Antibody substitutions against a Leptospira TfoX family protein

The site on this TfoX family protein from Leptospira posed a problem of mixed chemistry. Along a helix, a tyrosine and leucines lay among lysines, acidic residues and amides, and the neighbouring loops were largely polar. An antibody covering such a surface has to fit its nonpolar parts while replacing the hydrogen bonds that its polar groups would otherwise make with water.

The target sequence was: MAINEKLLERVRKSLEGQTNVEEKKMFGGLCFMVNGKMCICIRNDEIMCRIDPETIESILSKKKARQMIHNGHLMKGFVYVNEEDIKTKKEIEYWIQLSLDYNQKSPPAKKKVKKTKIKIPTKKKSSMPHS

The starting antibody Fv was: VH: QVQLVQSGAEVKKPGASVKVSCKAFGYTFTNDVIHWVRQAPGQGLEWVGWINPKSGKTNYAQKFQGRVTMTRDTSISTAYMELSRLRSDDTAVYYCARENNNTPAFDIWGQGTMVTVSS VL: DIQMTQSPSSVSASVGDRVTIACRASESVVYSFNWYQQRPGKAPQLLIYAASNLQSGVPSRFSGSGSGTDFTLTINSLQPEDFATYYCQQGFLSPPTFGGGTKLEIK

Co-folded model of the target and the binder:
């Protein structure tokens, strides 16, 4: 199963207030890069949210989500939220806003050396692609 | 210097429309969302809506849905708010404000545009 | 919608006083909680963003604190230019909402 299109459109709608969003295929799913930093990914019927690592314990005491474990290592700040636990607009907006807030304060991505006079060959999509 | 400069005061009759402009200076206009906030005389601040100047997408407060239209012209770095079917209780100062990508707040405000609706 | 309740609605104080203004949100607000100052006849100006961060150019006598549903603005050693109306605001969940304002008047 490549992409849950209904969940994808819900995330796209929630990001309409952001001016610098790119969609990239990563980690077997589709990731939303906000201001050049990974913010939210969609894989299967889940969203993966990058949130403030210092807030995770408090949030998980109140909300259903699971922390990301990769090759036996806890990936601090990364949580998976199942579509079943974000049925309403308010519920999905909660997670997306946590991710956007952390995105604002997280370290910027390292800059890549650009060649002069040449347009960047990597595709950038800040518009809303349609499925 | 970063600033937002709004169009001048307007006096309108009930049932008319008003279009307020907000011109941005000193930053890349398409980088930051423009919000509209109004303040009736002696009253607090009331959010009207936002426009994403890059995409043109908008989001309006429920109260104004169907009466407000927000647009922009990126070639002149200008946002617009048009409010139709004006009523006396639409009398207010209308502000535009920038939501900065790096600060989760309205960090720059226009000077405000007084719109008076009188019978 | 997240409702923001400010208290007091007005306060009289003298130059040099310490003033505290409270804002309570009807639901938990994360990160995007802000304070604005509005002088008579002027547009609002950002004082504090993300609960406790001073905006550039804001004097250090202003401070913000709080989390969850309870937030506070404190002004130490009040100055004549601080007599204004103060608004809290949340941008965590749509729509963004403001408190009703606290008018700080000279005694």
């Amino acid at each position: 199963m490549a992409i849950n299109e209904k969940l994808l459109e819900r995330v796209r709608k929630s990001l309409e207030g952001q001016t610098n969003v790119e969609e990239k295929k990563m980690f077997g799913g589709l990731c939303f890069m906000v201001n050049g930093k990974m913010c939210i990914c969609i894989r299967n019927d889940e969203i993966m949210c990058r949130i403030d690592p210092e807030t995770i314990e408090s949030i998980l005491s109140k909300k259903k989500a699971r922390q990301m474990i990769h090759n036996g290592h806890l990936m601090k700040g990364f949580v998976y939220v199942n579509e079943e636990d974000i049925k309403t607009k308010k519920e999905i907006e909660y997670w997306i806003q946590l991710s956007l807030d952390y995105n604002q304060k997280s370290p910027p991505a390292k800059k890549k050396v650009k060649k002069t006079k040449i347009k960047i060959p990597t595709k950038k999509k800040s518009s809303m692609p349609h499925s | 210097q970063v600033q937002l400069v709004q169009s001048g005061a307007e006096v309108k009759k009930p049932g008319a429309s008003v279009k307020v402009s907000c011109k941005a200076f000193g930053y890349t206009f398409t980088n930051d969302v423009i919000h509209w906030v109004r303040q009736a005389p002696g009253q607090g601040l009331e959010w009207v809506g936002w426009i994403n100047p890059k995409s043109g997408k908008t989001n309006y407060a429920q109260k104004f849905q169907g009466r407000v239209t927000m647009t922009r012209d990126t070639s002149i770095s200008t946002a617009y708010m048009e409010l139709s079917r004006l009523r006396s209780d639409d009398t207010a100062v209308y502000y535009c404000a920038r939501e900065n990508n790096n600060t989760p707040a309205f960090d720059i405000w226009g000077q405000g545009t007084m719109v008076t609706v009188s019978s | 919608d997240i409702q923001m309740t400010q208290s007091p609605s007005s306060v009289s104080a003298s130059v040099g006083d310490r003033v505290t203004i409270a804002c309570r949100a009807s639901e938990s607000v994360v990160y995007s909680f802000n304070w604005y100052q509005q002088r008579p006849g002027k547009a609002p100006q950002l004082l504090i963003y993300a609960a406790s961060n001073l905006q550039s150019g804001v004097p250090s006598r202003f401070s913000g604190s709080g989390s969850g549903t309870d937030f506070t603005l404190t002004i130490n050693s009040l100055q004549p230019e601080d007599f204004a109306t103060y608004y809290c605001q949340q941008g965590f969940l749509s729509p963004p909402t403001f408190g009703g304002g606290t008018k700080l008047e000279i005694k």

HC and LC mark the antibody's heavy and light chains, and residues are numbered sequentially along each chain, not by an antibody convention. All structures, and all judgements of whether a substitution strengthened, weakened or maintained binding, came from computation rather than measurement.

In the starting model, the HC lay against the target loop from E16 to T19, with CDR-H3 also reaching target Q104. The LC ran along the target helix from K90 to K105. Each variant was made from the best design so far and compared with it, beginning with this one.

LC F92V, in CDR-L3, ranked far worse than the starting design. The phenylalanine had rested against target Y94, Q97 and L98, and with valine the model could not place the antibody reliably. Valine is also hydrophobic, but it is short and branches close to the backbone, so it probably could not cover the patch that the ring had spanned.

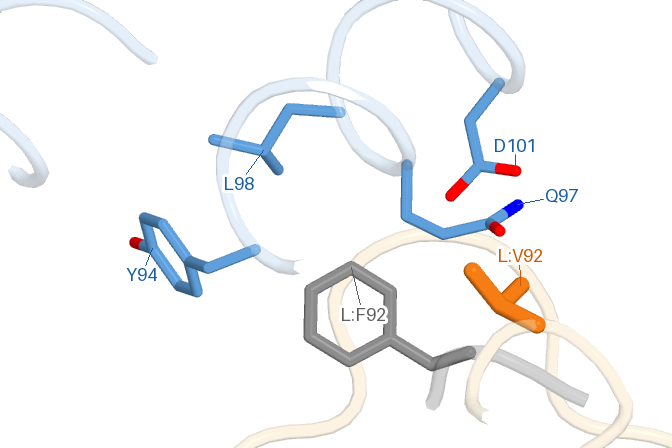
LC F92V is overlaid on the earlier design's pose near target Y94, Q97, L98 and D101, with the old side chain gray, the new one orange and target residues blue. These views use one predicted model apiece and draw its polar contacts as dashes; a bond that most other predictions lack is treated as absent in the text.

With HC K57R, in CDR-H2, computed binding went down sharply. The lysine had lain against target E16 and formed a salt bridge with it, whereas the variant had no dependable binding geometry. Arginine keeps the positive charge, though on a broader, flatter group, and the contacts did not explain so large a loss.

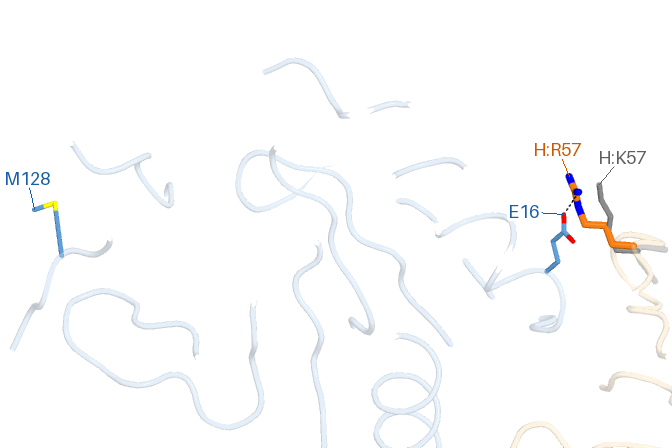
HC K57R is shown with target E16 and M128.

LC V30W, in CDR-L1, made a far poorer predicted binder. The valine had made a nonpolar contact with target L98, and no trustworthy complex emerged with tryptophan. A bigger hydrophobic side chain helps only if there is room for it, and the indole may have been too bulky for this spot beside the helix.

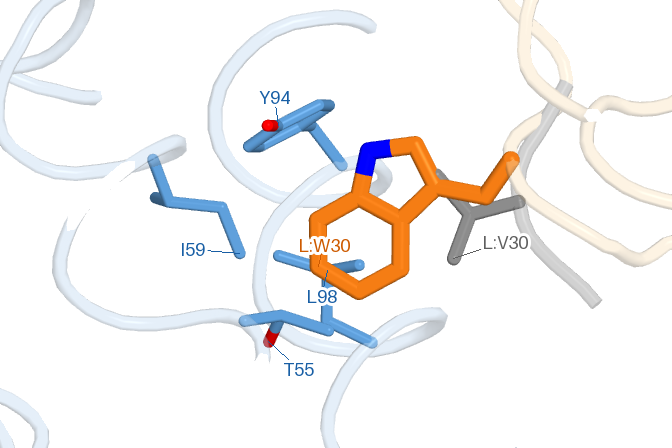
LC V30W is laid onto the earlier design's pose beside target T55, I59, Y94 and L98.

HC N101V, in CDR-H3, was predicted to be very harmful. The asparagine had linked the two parts of the site, hydrogen bonding to target T19 through its side chain and to target Q104 through its backbone. The variant's position on the target was uncertain. Valine's side chain cannot form hydrogen bonds, so losing the link to the target loop was a plausible cause.

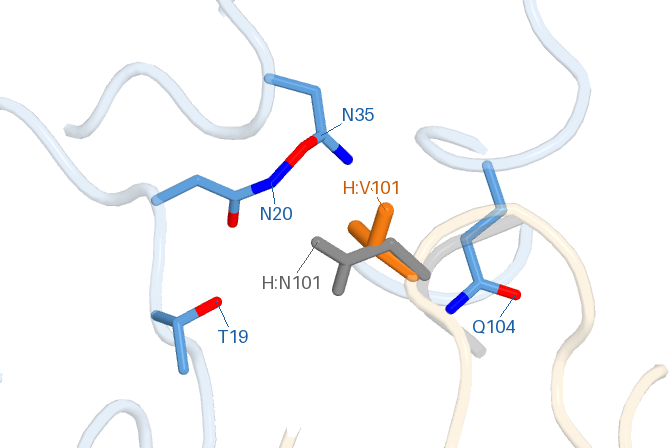
HC N101V appears with target T19, N20, N35 and Q104.

LC Y31D, in CDR-L1, left the antibody much less likely to bind, by the model. The tyrosine had lain across target D101, Q104 and K105, a reminder that a ring can rest on the carbon portions of polar side chains. The aspartate variant found no convincing placement. It probably suffered from losing that broad surface, and perhaps from bringing a negative charge close to target D101.

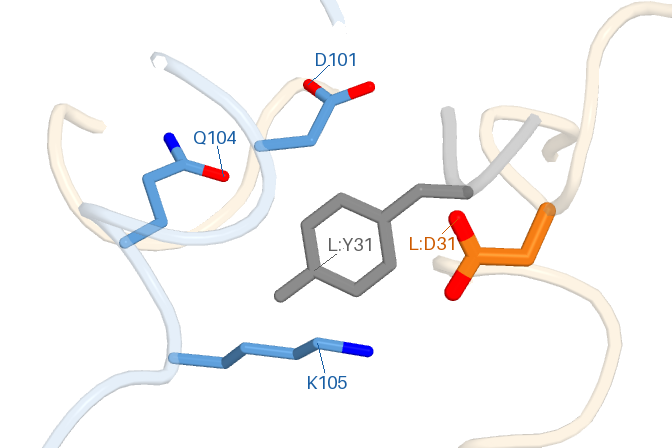
LC Y31D is overlaid on the earlier design's pose with target D101, Q104 and K105.

LC F92H ranked far below the starting design. In place of the phenylalanine's contacts with target Y94, Q97 and L98, there was no well-defined interface to inspect. Histidine retains a flat aromatic ring, but a smaller and more polar one. Together with the valine result, this suggested that the position needed both size and nonpolar character.

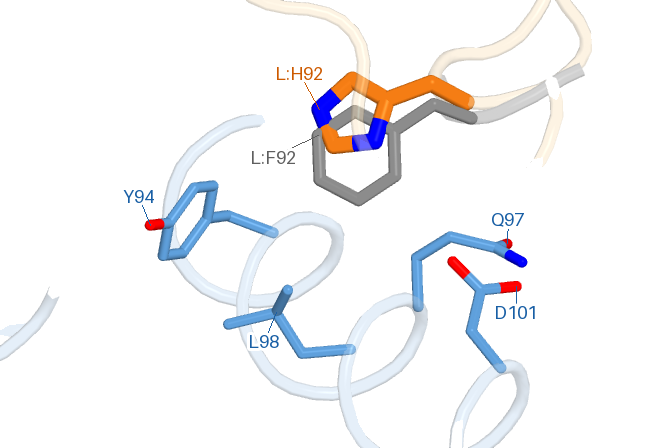
LC F92H is placed on the earlier design's pose near target Y94, Q97, L98 and D101.

The paired substitutions HC T103S/LC G91P sent computed binding steeply down. The threonine, in CDR-H3, had only grazed target Q104, and the glycine, in CDR-L3, had only grazed target Q97, yet the variant could not be positioned with confidence. Proline restricts a backbone that glycine leaves free, and might have distorted the loop next to LC F92. Neither substitution was tried alone, however, so the loss could not be assigned to either.

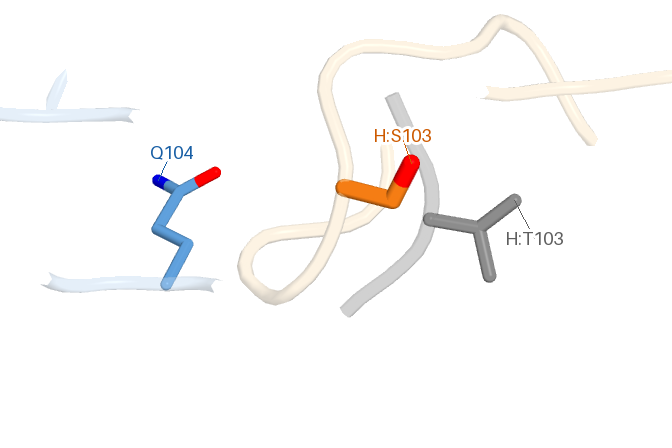
HC T103S is shown beside target Q104.

HC N31R, in CDR-H1, was a poorer predicted binder, though the drop was less severe than the preceding ones. Both asparagine and arginine hydrogen bonded to target T19 through their backbone, a contact that needs no particular side chain. The contacts therefore left the decline unexplained, and the starting design remained the best design so far.

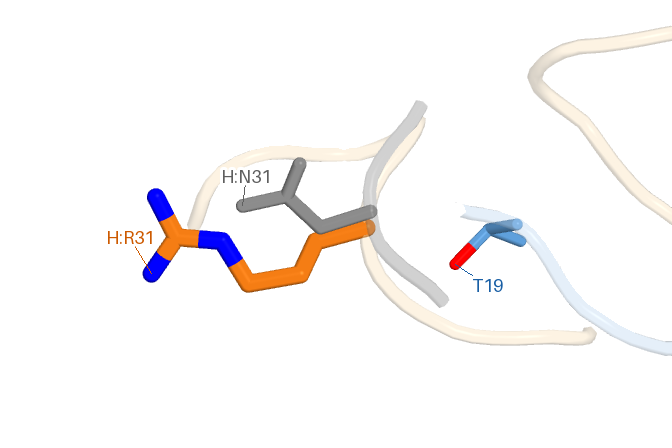
HC N31R is shown next to target T19.

With HC P104R, in CDR-H3, computed binding went up. Proline had scarcely reached target Q104, whereas arginine lay against it, hydrogen bonded to target Q97 and formed a salt bridge with target D101. A long side chain ending in positively charged hydrogen bond donors seemed well suited to this stretch of acids and amides. The substitution was carried forward.

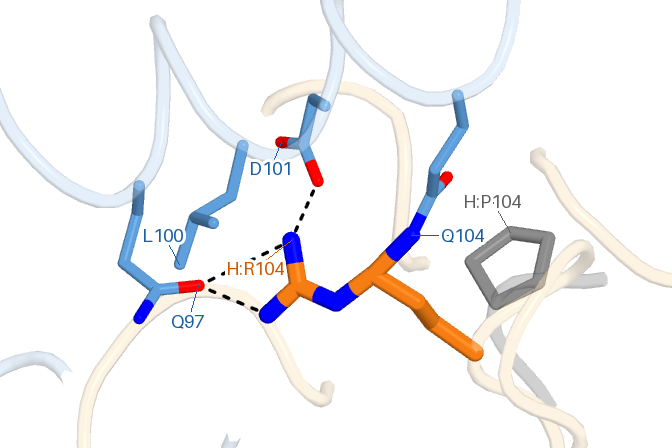
HC P104R appears with target Q97, L100, D101 and Q104.

HC N52D, in CDR-H2, ranked far worse than the design carrying HC P104R alone. The asparagine had hydrogen bonded to the backbone of target E16 and Q18, and with aspartate the model settled on no reliable arrangement. Aspartate has nearly the same shape, but cannot donate a side-chain hydrogen bond to a backbone carbonyl. That difference, along with a negative charge near target E16, could account for the loss.

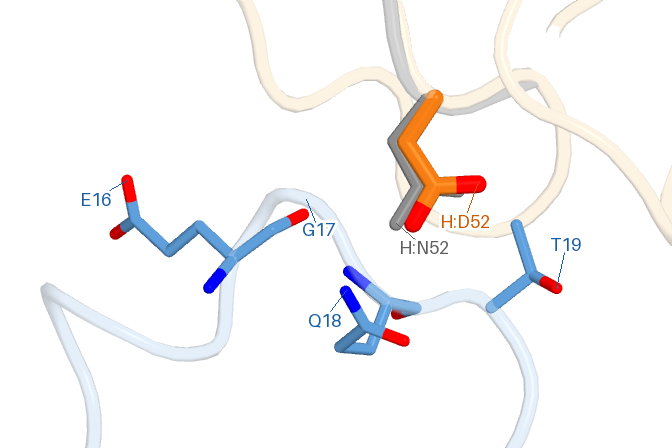
HC N52D is laid onto the earlier design's pose beside target E16, G17, Q18 and T19.

LC V30P was predicted to be helpful, and it joined HC P104R in the best design so far. Proline sat against target L98 as valine had, so no new contact at this position explained the gain. Unlike tryptophan, proline kept the side chain compact, and its ring may also have steadied CDR-L1 in a suitable shape.

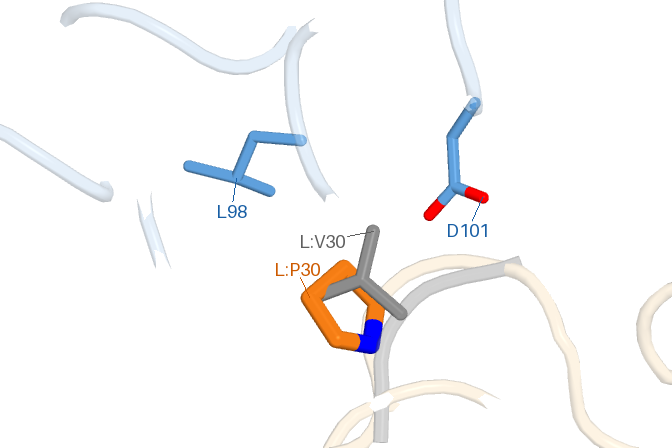
LC V30P is shown with target L98 and D101.

By the model, LC F92Y was much less likely to bind than the best design so far. The phenylalanine had still been seated on target Y94, Q97 and L98, and adding a hydroxyl left the complex without a credible pose. The hydroxyl may have crowded the patch or been buried without a partner. Valine, histidine and tyrosine thus all pointed to a close fit for a large, unsubstituted nonpolar ring.

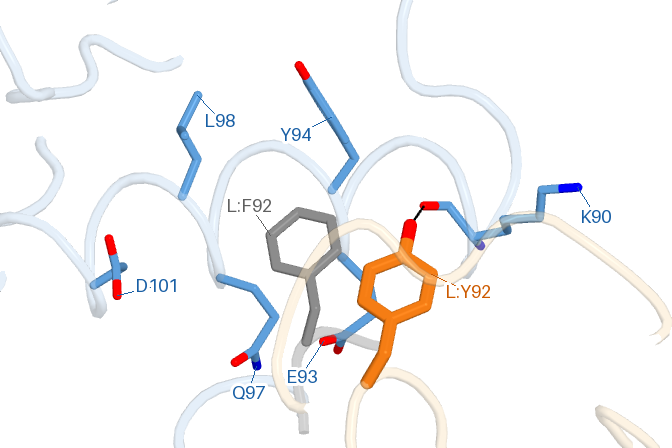
LC F92Y appears among target K90, E93, Y94, Q97, L98 and D101.

LC L93D, in CDR-L3, was predicted to be strongly harmful. Leucine had nestled against target K90 and E93, while aspartate made only glancing contact with that lysine. The neighbouring LC S94 also lost its backbone hydrogen bond to target E93. Although an acid near a lysine can look attractive, no salt bridge appeared, and the leucine had probably been making use of the target side chains' hydrocarbon stems.

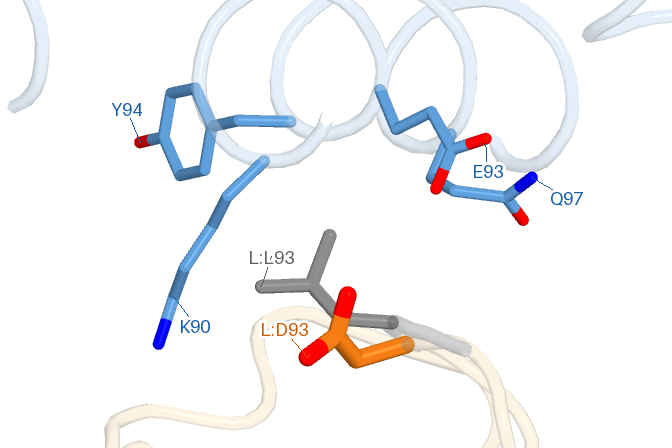
LC L93D is shown with target K90, E93, Y94 and Q97.

LC L93N also gave a far poorer predicted binder. Asparagine kept no lasting contact with the target, and the bond from LC S94 to target E93 again disappeared. Because asparagine is neutral, charge repulsion could not explain both variants. More likely, leucine's nonpolar bulk had held this part of the loop against the helix, positioning the adjacent backbone for its hydrogen bond.

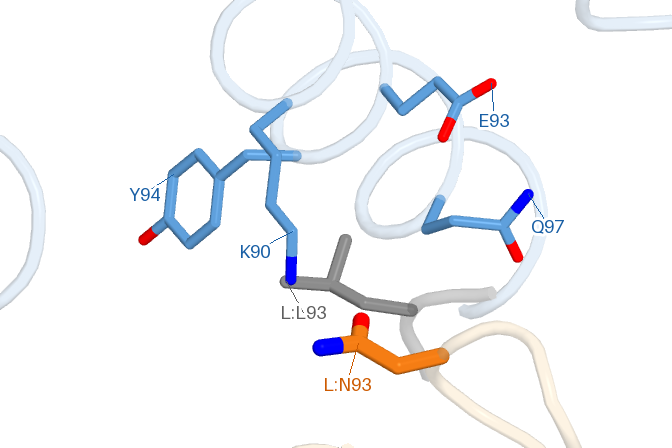
LC L93N is drawn near target K90, E93, Y94 and Q97.

The pair HC D32Q/LC Y49R ranked better, and both substitutions were carried forward. At HC position 32, in CDR-H1, old and new residues alike only brushed target T19. At LC position 49, in the framework, neither made a consistent target contact. Elsewhere, HC T103 came to rest against target Q104, while HC R104 lost its contact with that residue and its salt bridge to target D101. HC N101 also lost a hydrogen bond to target N35. The pair made the antibody more positive and may have shifted CDR-H3 indirectly, but these mixed changes did not explain the gain, and neither substitution could be credited alone.

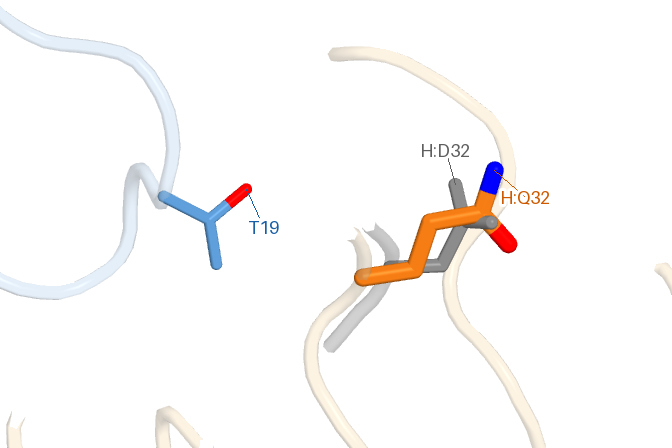
HC D32Q is shown beside target T19.

HC E99A, in CDR-H3, made the antibody more likely to bind, by the model, and was kept. Neither glutamate nor alanine engaged the target steadily, but contacts appeared at other positions. HC V33 regained its contact with target G17, HC K54 lay against target T19, and HC N100 hydrogen bonded to target Q104. Trimming a charged side chain at the base of the loop may have let the surrounding residues settle closer to the target.

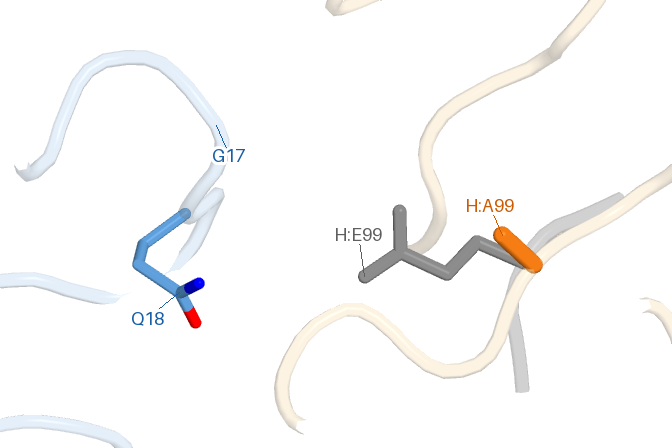
HC E99A appears with target G17 and Q18.

HC K57R, now made in the design carrying HC E99A and the earlier retained substitutions, was predicted to be harmless, ranking about the same. Here the lysine touched target E16 without a salt bridge, and arginine kept the contact and added one. That brought no clear benefit, perhaps because an exposed ion pair competes with water, so lysine stayed. The same substitution had ranked far worse in the starting design, which suggested that its effect depended on the rest of the antibody.

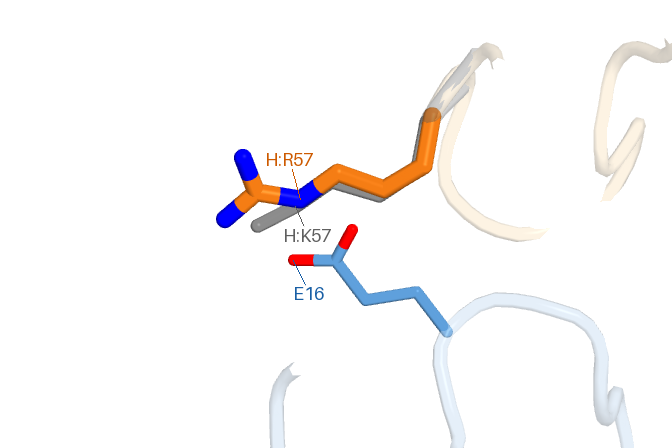
HC K57R is shown next to target E16.

The best design overall carried HC D32Q/E99A/P104R and LC V30P/Y49R. It ranked far better than the start, and its interface was modelled with confidence.

Its sequence was: VH: QVQLVQSGAEVKKPGASVKVSCKAFGYTFTNQVIHWVRQAPGQGLEWVGWINPKSGKTNYAQKFQGRVTMTRDTSISTAYMELSRLRSDDTAVYYCARANNNTRAFDIWGQGTMVTVSS VL: DIQMTQSPSSVSASVGDRVTIACRASESVPYSFNWYQQRPGKAPQLLIRAASNLQSGVPSRFSGSGSGTDFTLTINSLQPEDFATYYCQQGFLSPPTFGGGTKLEIK

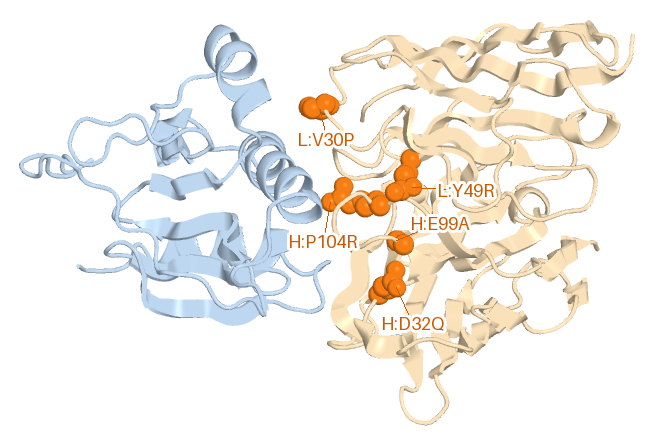
The whole final complex is shown with the target pale blue, the antibody pale orange and the side chains that differ from the start as orange spheres.

Along the target helix, the predictions favored closely fitted side chains: phenylalanine at LC 92 on target Y94, Q97 and L98, leucine at LC 93 on target K90 and E93, a compact proline at LC 30 on target L98, and tyrosine at LC 31 across target D101 and K105. They also favored arginine at HC 104, which in the final model hydrogen bonded to target Q97 and formed a salt bridge with target E93. Other polar contacts, never tested by substitution, joined LC E27 to target K90, LC S32 to target D101, HC N100 to target Q104, and HC N102 to target N35, Q97, L100 and N103.

At the target loop from E16 to T19, where HC V33 and W50 supplied packing, the predictions favored neutral, hydrogen-bonding asparagines at HC 52 and HC 101, with a small alanine at HC 99 just outside the contact surface. They argued against shrinking LC F92 or making it more polar, putting a bulky ring at LC 30, replacing LC L93 or LC Y31 with short polar residues, and trading those asparagines for an acid at HC 52 or a hydrophobic residue at HC 101. Overall, they favored a binder that laid nonpolar surface on the helix, even over charged residues, and met the adjoining loop with hydrogen bonds.